# Nanobody substitutions at a tryptophan-centred site on a C_GCAxxG_C_C family protein

A helix-borne tryptophan, flanked by a proline and a lysine, is the most distinctive residue of this site on a bacterial C_GCAxxG_C_C family protein. The binder is a 118-residue nanobody (VHH). All structures and binding outcomes described here are computational estimates, and none has been measured.

Target sequence: MDAKKAVKRHLMRGSCCSEALIRFGLELLQEDEDERLTSAASALCNGMFSGGVCGGLTGGCLLLGMVDRSAAPELCQEFCEWFEVTFASQYASIHCRDILGEDPWNKIERCQPMIMEIADKCQELLVEHGLIEEVEG

Starting nanobody: QVQLQESGGGLVQPGGSLRLSCIASGRVSSIFVMGWFRQVPGKERTFVSGINWYSGYTYYVNSVKGRFTISRDRAKNTVYLQMNSLKPEDTAVYYCAALENRGVTDYWGQGTQVTVSS

Backbone model:
Amino acid sequence: MDAKKAVKRHLMRGSCCSEALIRFGLELLQEDEDERLTSAASALCNGMFSGGVCGGLTGGCLLLGMVDRSAAPELCQEFCEWFEVTFASQYASIHCRDILGEDPWNKIERCQPMIMEIADKCQELLVEHGLIEEVEG
Amino acid sequence: QVQLQESGGGLVQPGGSLRLSCIASGRVSSIFVMGWFRQVPGKERTFVSGINWYSGYTYYVNSVKGRFTISRDRAKNTVYLQMNSLKPEDTAVYYCAALENRGVTDYWGQGTQVTVSS
Repeated sequence: MDAKKAVKRHLMRGSCCSEALIRFGLELLQEDEDERLTSAASALCNGMFSGGVCGGLTGGCLLLGMVDRSAAPELCQEFCEWFEVTFASQYASIHCRDILGEDPWNKIERCQPMIMEIADKCQELLVEHGLIEEVEG
Repeated sequence: QVQLQESGGGLVQPGGSLRLSCIASGRVSSIFVMGWFRQVPGKERTFVSGINWYSGYTYYVNSVKGRFTISRDRAKNTVYLQMNSLKPEDTAVYYCAALENRGVTDYWGQGTQVTVSS
């Protein structure tokens, strides 16, 4: 599926970082909404609401783990390596407060595109590992 | 569903001080960051200072570091901006803003005028 478009829709409808990724994951798996799962995932948003580890990073890991628990260690290692090369090198950190920099409203400018790229990468990894089929829109 | 009300603006001489306040009401539990922007007529609003509502981590634009101090009182749902050593360049309408913890939504007050003039 168009992962970037799908997760952007969830963000625009009011889902936060990690929550939006889990809603995307449920959609990708063609599963019904799961309020307990999305509620639990939302606790990781905005660096756990304290500027801690990026909710896109932790949310991406949750997405990969929800698909296949036994593959999660390997998938998460690959994903985290990609995240560090792609984003953490730019911001010298994996923490929400550092990614936002001097202007926390960079959440809109930086984090939305990041979450879109994360959704696309997670889908790519799942397809490459044979854990999901290529999705028709 | 978050309403913001600023107060404390006014006219002050260069080198003077003002303290802005912003009271949040409504669904204040949805707030991630509160902060201040300022706008000069004919220009875009620009970020001045912000504070993570829960952790207390503070943000400042370089032009105000050392002169402005942001703080919050969660019991009163209020954020403050202490503005010291004011310069004519600080003259603007100051807007309180809140960044929501969900999605990409923010909320804005109506603004308060700060004028630094001899």

Numbering runs sequentially along each chain and follows no antibody scheme. In the starting model, binder residues Val33, Phe37, Phe47, Ala97, Leu99 and Asp106 surround target Trp105, while CDR3 reaches toward target Gly14 and Ser15. Each candidate is made from the current lead, initially the starting nanobody, and compared with it.

## 1. S30I

Computationally, the binder carrying S30I binds comparably to the current lead. Neither the polar serine nor the hydrophobic isoleucine at this CDR1 position keeps a steady contact with the target. The lead is unchanged.

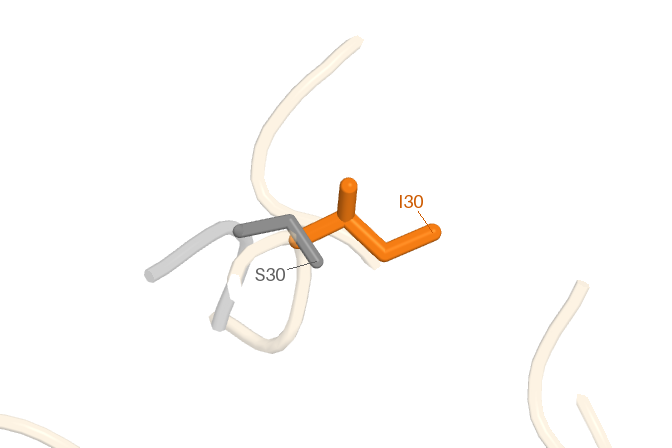
S30I, with no target residue near enough to draw; close-ups show the old side chain in gray, the new in orange and target residues in blue. These views use one predicted model apiece and draw its polar contacts as dashes; the text follows the consensus of the predictions, so the two can differ.

## 2. M34W and L99F

Following M34W and L99F, the complex is predicted to be far less stable. In the lead, CDR1 Met34 grazes target Trp105, and CDR3 Leu99 lies against target Trp105 and Lys107. The candidate has no reliable binding pose and is dropped. Two larger aromatics may crowd the region, although their effects cannot be separated.

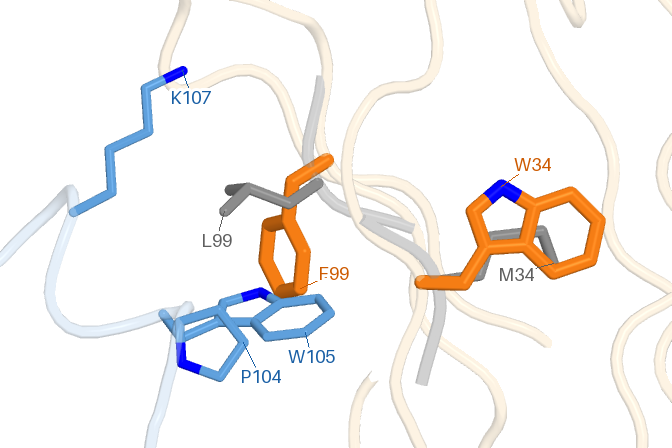
M34W and L99F laid onto the lead's pose, with target Pro104, Trp105 and Lys107.

## 3. L99Y

With L99Y alone, predicted affinity falls sharply. The leucine's fit against target Trp105 and Lys107 gives way to an uncertain pose, suggesting that this space suits a branched aliphatic chain better than a rigid ring. Leu99 stays.

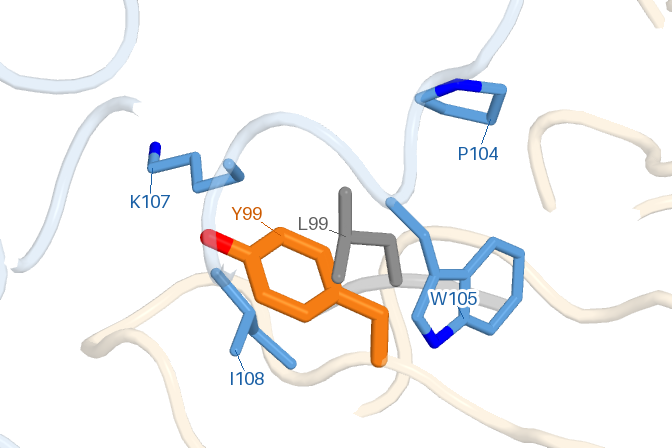
L99Y with target Pro104, Trp105, Lys107 and Ile108.

## 4. Y54V

Y54V is predicted to be neutral for binding and is not retained. Neither side chain at this CDR2 position engages the target consistently. A backbone hydrogen bond between binder Gly103 and target Gly14 disappears without evident cost.

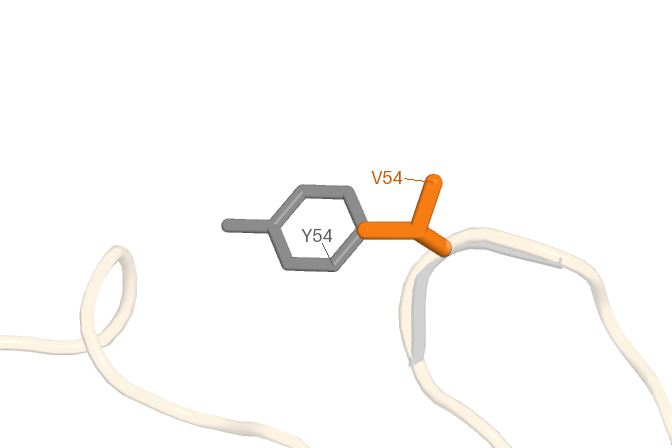
Y54V, with the old binder laid onto the new pose and no target residue within drawing range.

## 5. Y54I

For Y54I, the computed call is also neutral. Isoleucine finds no steady partner either, and elsewhere binder Phe32 loses contact with target Asn46. The lead keeps Tyr54, though its ring appears dispensable.

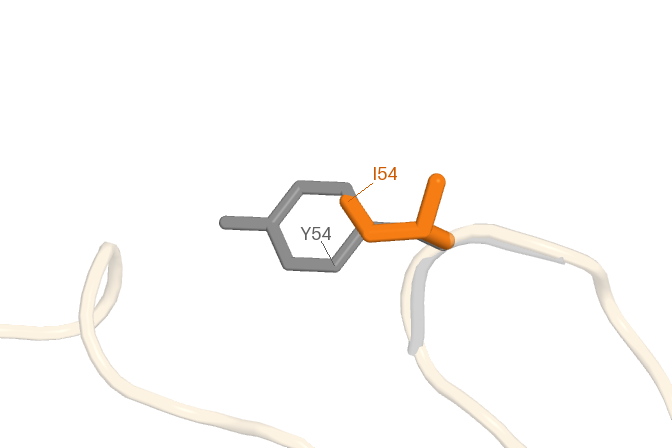
Y54I, with the old binder laid onto the new pose and no target residue close enough to show.

## 6. Y57F

The binder carrying Y57F is computed to bind about as well as the current lead. CDR2 Tyr57 has no persistent contact, whereas phenylalanine, lacking the hydroxyl, rests against target Arg97. The added contact brings no clear advantage, and tyrosine remains.

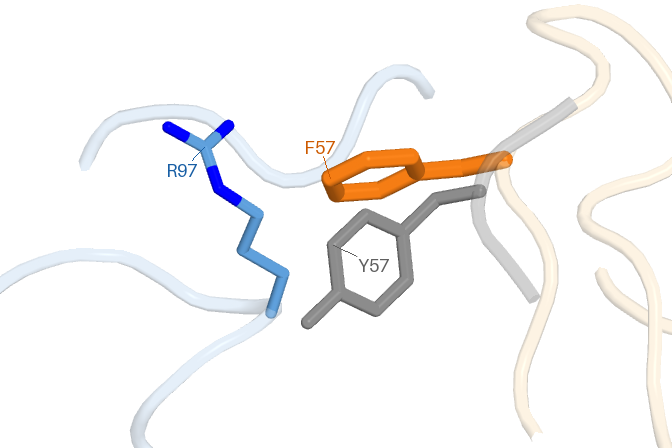
Y57F beside target Arg97.

## 7. Y59R

Following Y59R, the modelled complex is much less stable. CDR2 Tyr59 packs against target Glu102 and Pro104, but with arginine no dependable pose emerges. Although the target loop is acidic, a flexible cation apparently cannot replace a flat ring against proline. The substitution is discarded.

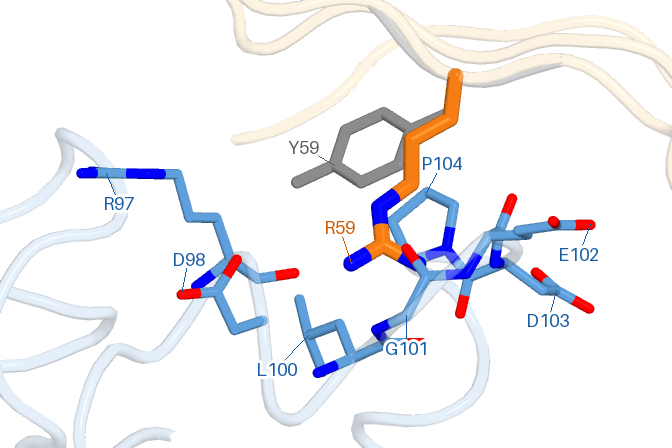
Y59R laid onto the lead's pose, with target Arg97, Asp98 and Leu100 through Pro104.

## 8. E100D and D106Q

With E100D and D106Q in CDR3, predicted affinity rises. Binder Glu100 makes a backbone hydrogen bond to target Lys107, which Asp100 only brushes. Gln106 preserves the aspartate's hydrogen bond and packing with target Trp105 and also reaches Ile108, a hydrophobic neighbour that may suit the longer, uncharged chain.

Nearby contacts rearrange. Binder Arg102 gives up its salt bridge with target Glu19 and its proximity to the like-charged Arg23. Its hydrogen bond moves from the backbone of target Gly14 to that of Met12, and binder Val104 now packs on Met12. Neither substitution can be credited alone, and the pair becomes the current lead.

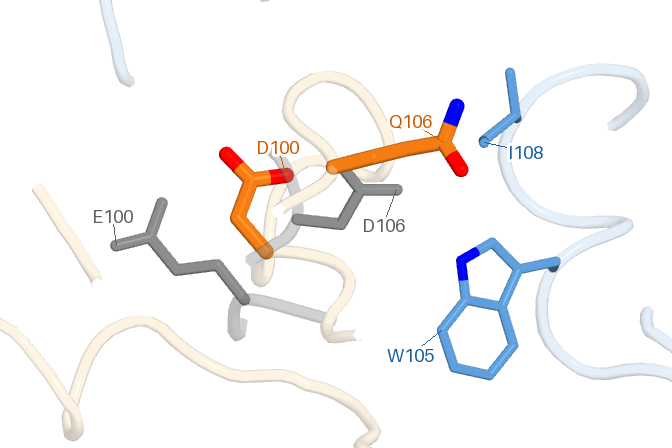
E100D and D106Q with target Trp105 and Ile108.

## 9. A98F and D100T

Together, A98F and D100T in CDR3 are predicted to be strongly detrimental. Phe98, like alanine, scarcely touches target Trp105, while Thr100 restores the backbone hydrogen bond to Lys107. Binder Arg102 loses its contacts with target Met12 and Ser15, and binder Tyr57 loses one it now has with target Arg97. The loop may be displaced, but these changes do not readily explain so large a penalty. Neither substitution is kept.

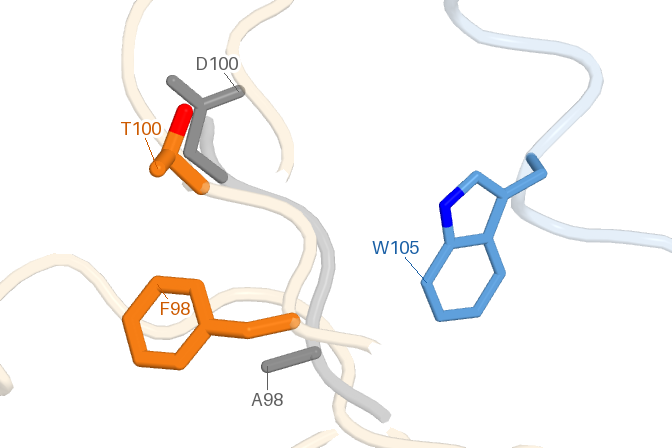
A98F and D100T near target Trp105.

## 10. M34I

The computed effect of M34I is neutral. Both hydrophobic side chains make only marginal contact with target Trp105, and new packing between binder Ser55 and target Ser50 makes no clear difference. Met34 stays.

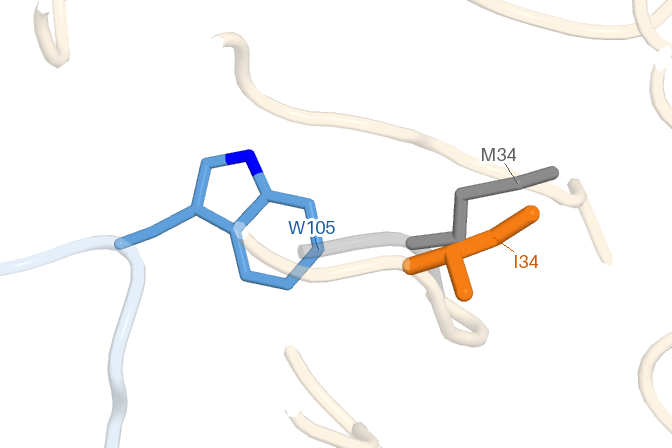
M34I near target Trp105.

## 11. S55K

Computationally, the binder carrying S55K compares unfavorably with the current lead and is set aside. CDR2 Ser55 skims target Phe49 and Ser50, whereas lysine packs on Ser50 without gaining a salt bridge. Despite some new contacts elsewhere, binder Arg102 releases target Met12 and Ser15, and binder Gln106 stops packing on Trp105. The long, charged chain may shift the binder's seating.

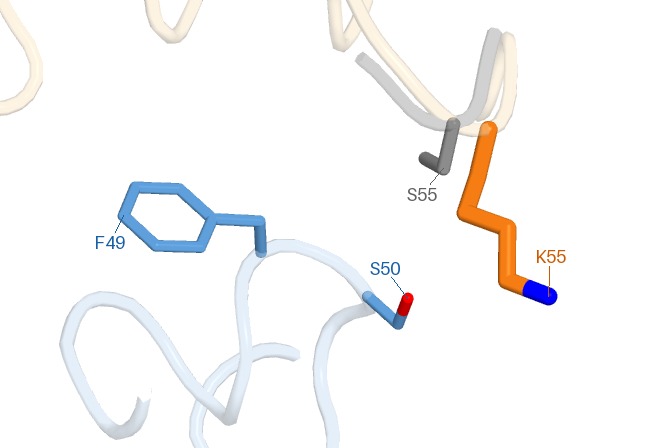
S55K with target Phe49 and Ser50.

## 12. Y54N and A98G

Following Y54N and A98G, the complex is predicted to be about equally stable. In this lead, binder Tyr54 does contact target Phe49, and asparagine does likewise. Gly98 remains as peripheral to target Trp105 as alanine is. The smaller pair is tolerated but not adopted.

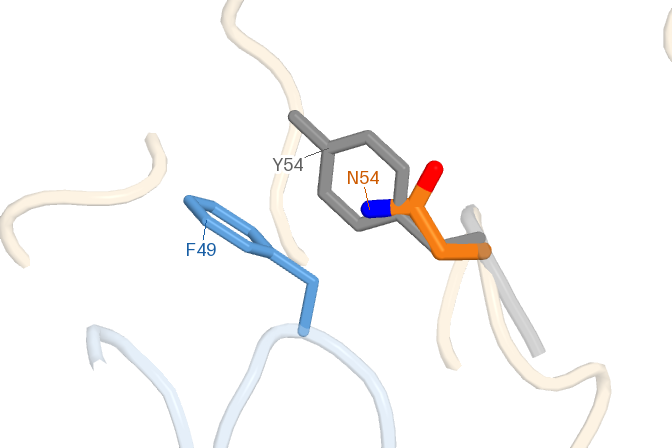
Y54N beside target Phe49.

## 13. V104G and Q106P

With V104G and Q106P in CDR3, expected affinity drops steeply, and no pose can be assigned with confidence. Glycine removes the side chain that covers target Met12. Proline lacks the amide group of Gln106, the residue that engages target Trp105 and Ile108, and it constrains the backbone. Either could be responsible, and both are rejected.

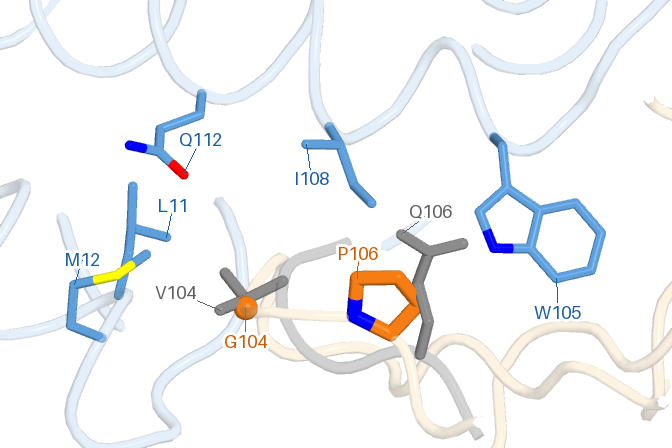
V104G and Q106P with target Leu11, Met12, Trp105, Ile108 and Gln112.

## 14. R102N

R102N is predicted to be highly beneficial for binding. In the lead, CDR3 Arg102 hydrogen-bonds to the backbone of target Leu11 and Met12 and lies against Gly14 and Ser15. Asparagine keeps only the Leu11 bond and the Gly14 contact, while binder Val104 gains packing on target Gln112.

A compact, neutral amide plausibly satisfies the backbone at this helix end without the cost of immobilizing and desolvating a long, charged chain. This candidate becomes the current lead.

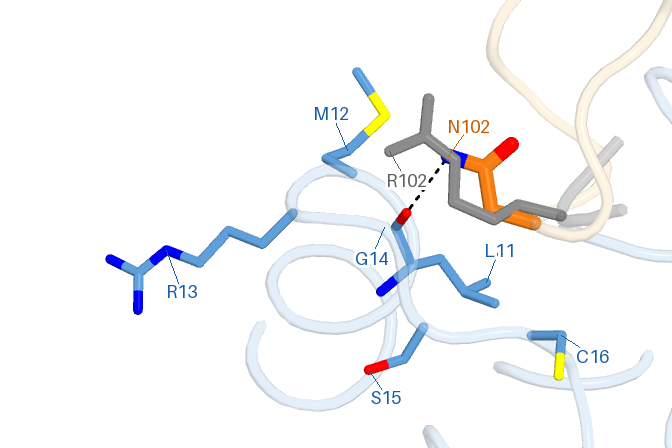
R102N with target Leu11 through Cys16.

## 15. S30I

Evaluated in the new lead, S30I again receives a neutral prediction. Neither serine nor isoleucine holds any contact with the target, and Ser30 remains.

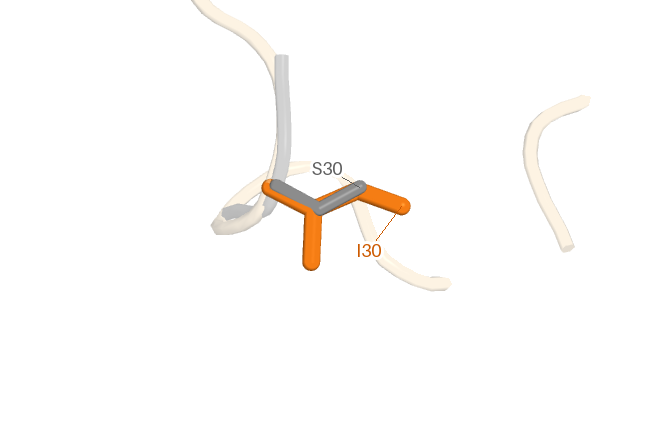
S30I, with no target residue near enough to appear.

## 16. G35Y

The binder carrying G35Y is computed to bind far more weakly than the current lead. CDR1 Gly35 just touches target Trp105, and tyrosine leaves the model without a credible pose. The absence of a side chain here probably leaves room for the target's indole ring. Glycine is retained.

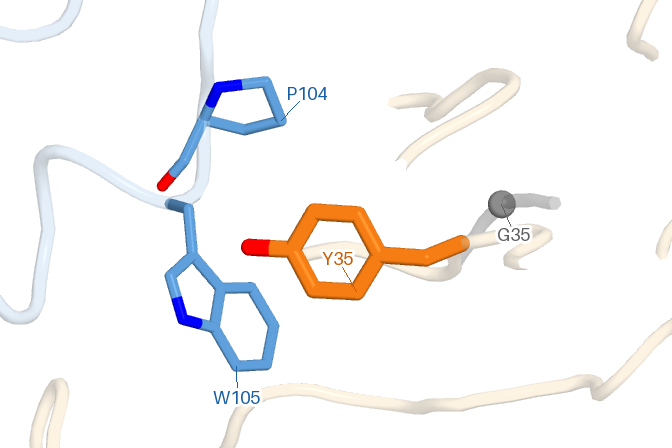
G35Y laid onto the lead's pose, with target Pro104 and Trp105.

## 17. Y57F

Following Y57F in this lead, predicted stability is essentially unchanged. Both rings pack against target Arg97, so the hydroxyl seems to contribute little. Tyr57 stays.

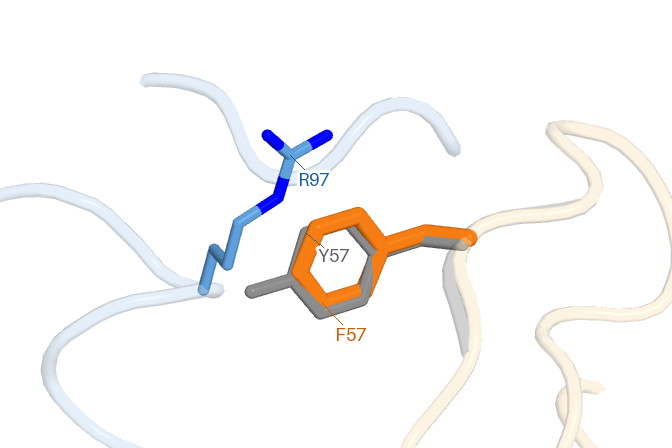
Y57F against target Arg97.

## 18. N52E

With N52E, modelled affinity rises. CDR2 Asn52 makes only glancing contact with target Phe49, whereas glutamate forms a salt bridge with target Arg97, and binder Ser55 adds a hydrogen bond to the same arginine. This charge pairing appears to outweigh two losses: the salt bridge from binder Lys65 to target Glu102, and the backbone hydrogen bond from binder Asn101 to target Asn46. The substitution is carried forward.

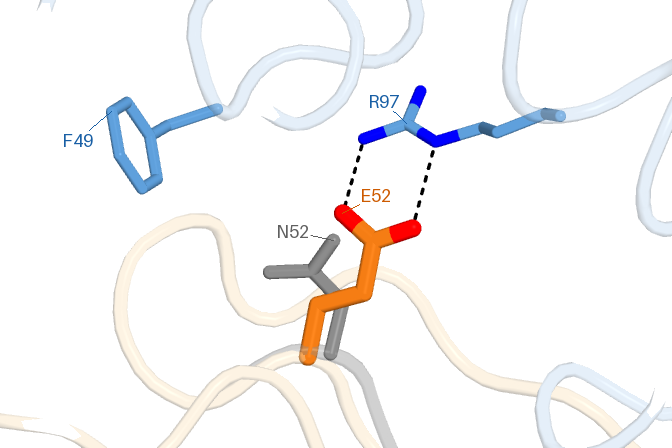
N52E with target Phe49 and Arg97.

## What the predictions favor

The best design overall carries N52E, E100D, R102N and D106Q. Its interface is modelled with confidence, and it is predicted to bind far better than the starting nanobody.

Final nanobody: QVQLQESGGGLVQPGGSLRLSCIASGRVSSIFVMGWFRQVPGKERTFVSGIEWYSGYTYYVNSVKGRFTISRDRAKNTVYLQMNSLKPEDTAVYYCAALDNNGVTQYWGQGTQVTVSS

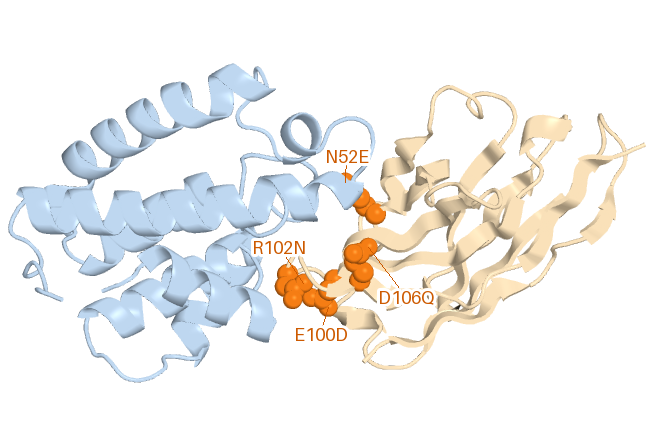
The final complex, with the target in pale blue, the binder in pale orange and the substituted side chains as orange spheres.

The predictions favor a close-fitting, mostly hydrophobic cradle for target Pro104 and Trp105. Binder Val33, Phe37, Phe47, Ala97 and Leu99 supply it, with Tyr59 against the proline, Gly35 apparently leaving room, and Gln106 hydrogen-bonding to the tryptophan while reaching target Ile108.

At the edges, they favor a short, neutral amide at binder position 102 for the backbone of target Leu11, and the models place binder Val104 against target Met12 and Gln112. Target Arg97 is well matched by an acid at binder position 52, supported by Ser55 and an aromatic ring at 57. The substitutions tried at binder positions 30 and 54 change little.

The changes to avoid, according to these predictions, are bulky aromatics at binder positions 35 and 99, arginine at 59, lysine at 55, and the pairs M34W with L99F, A98F with D100T, and V104G with Q106P.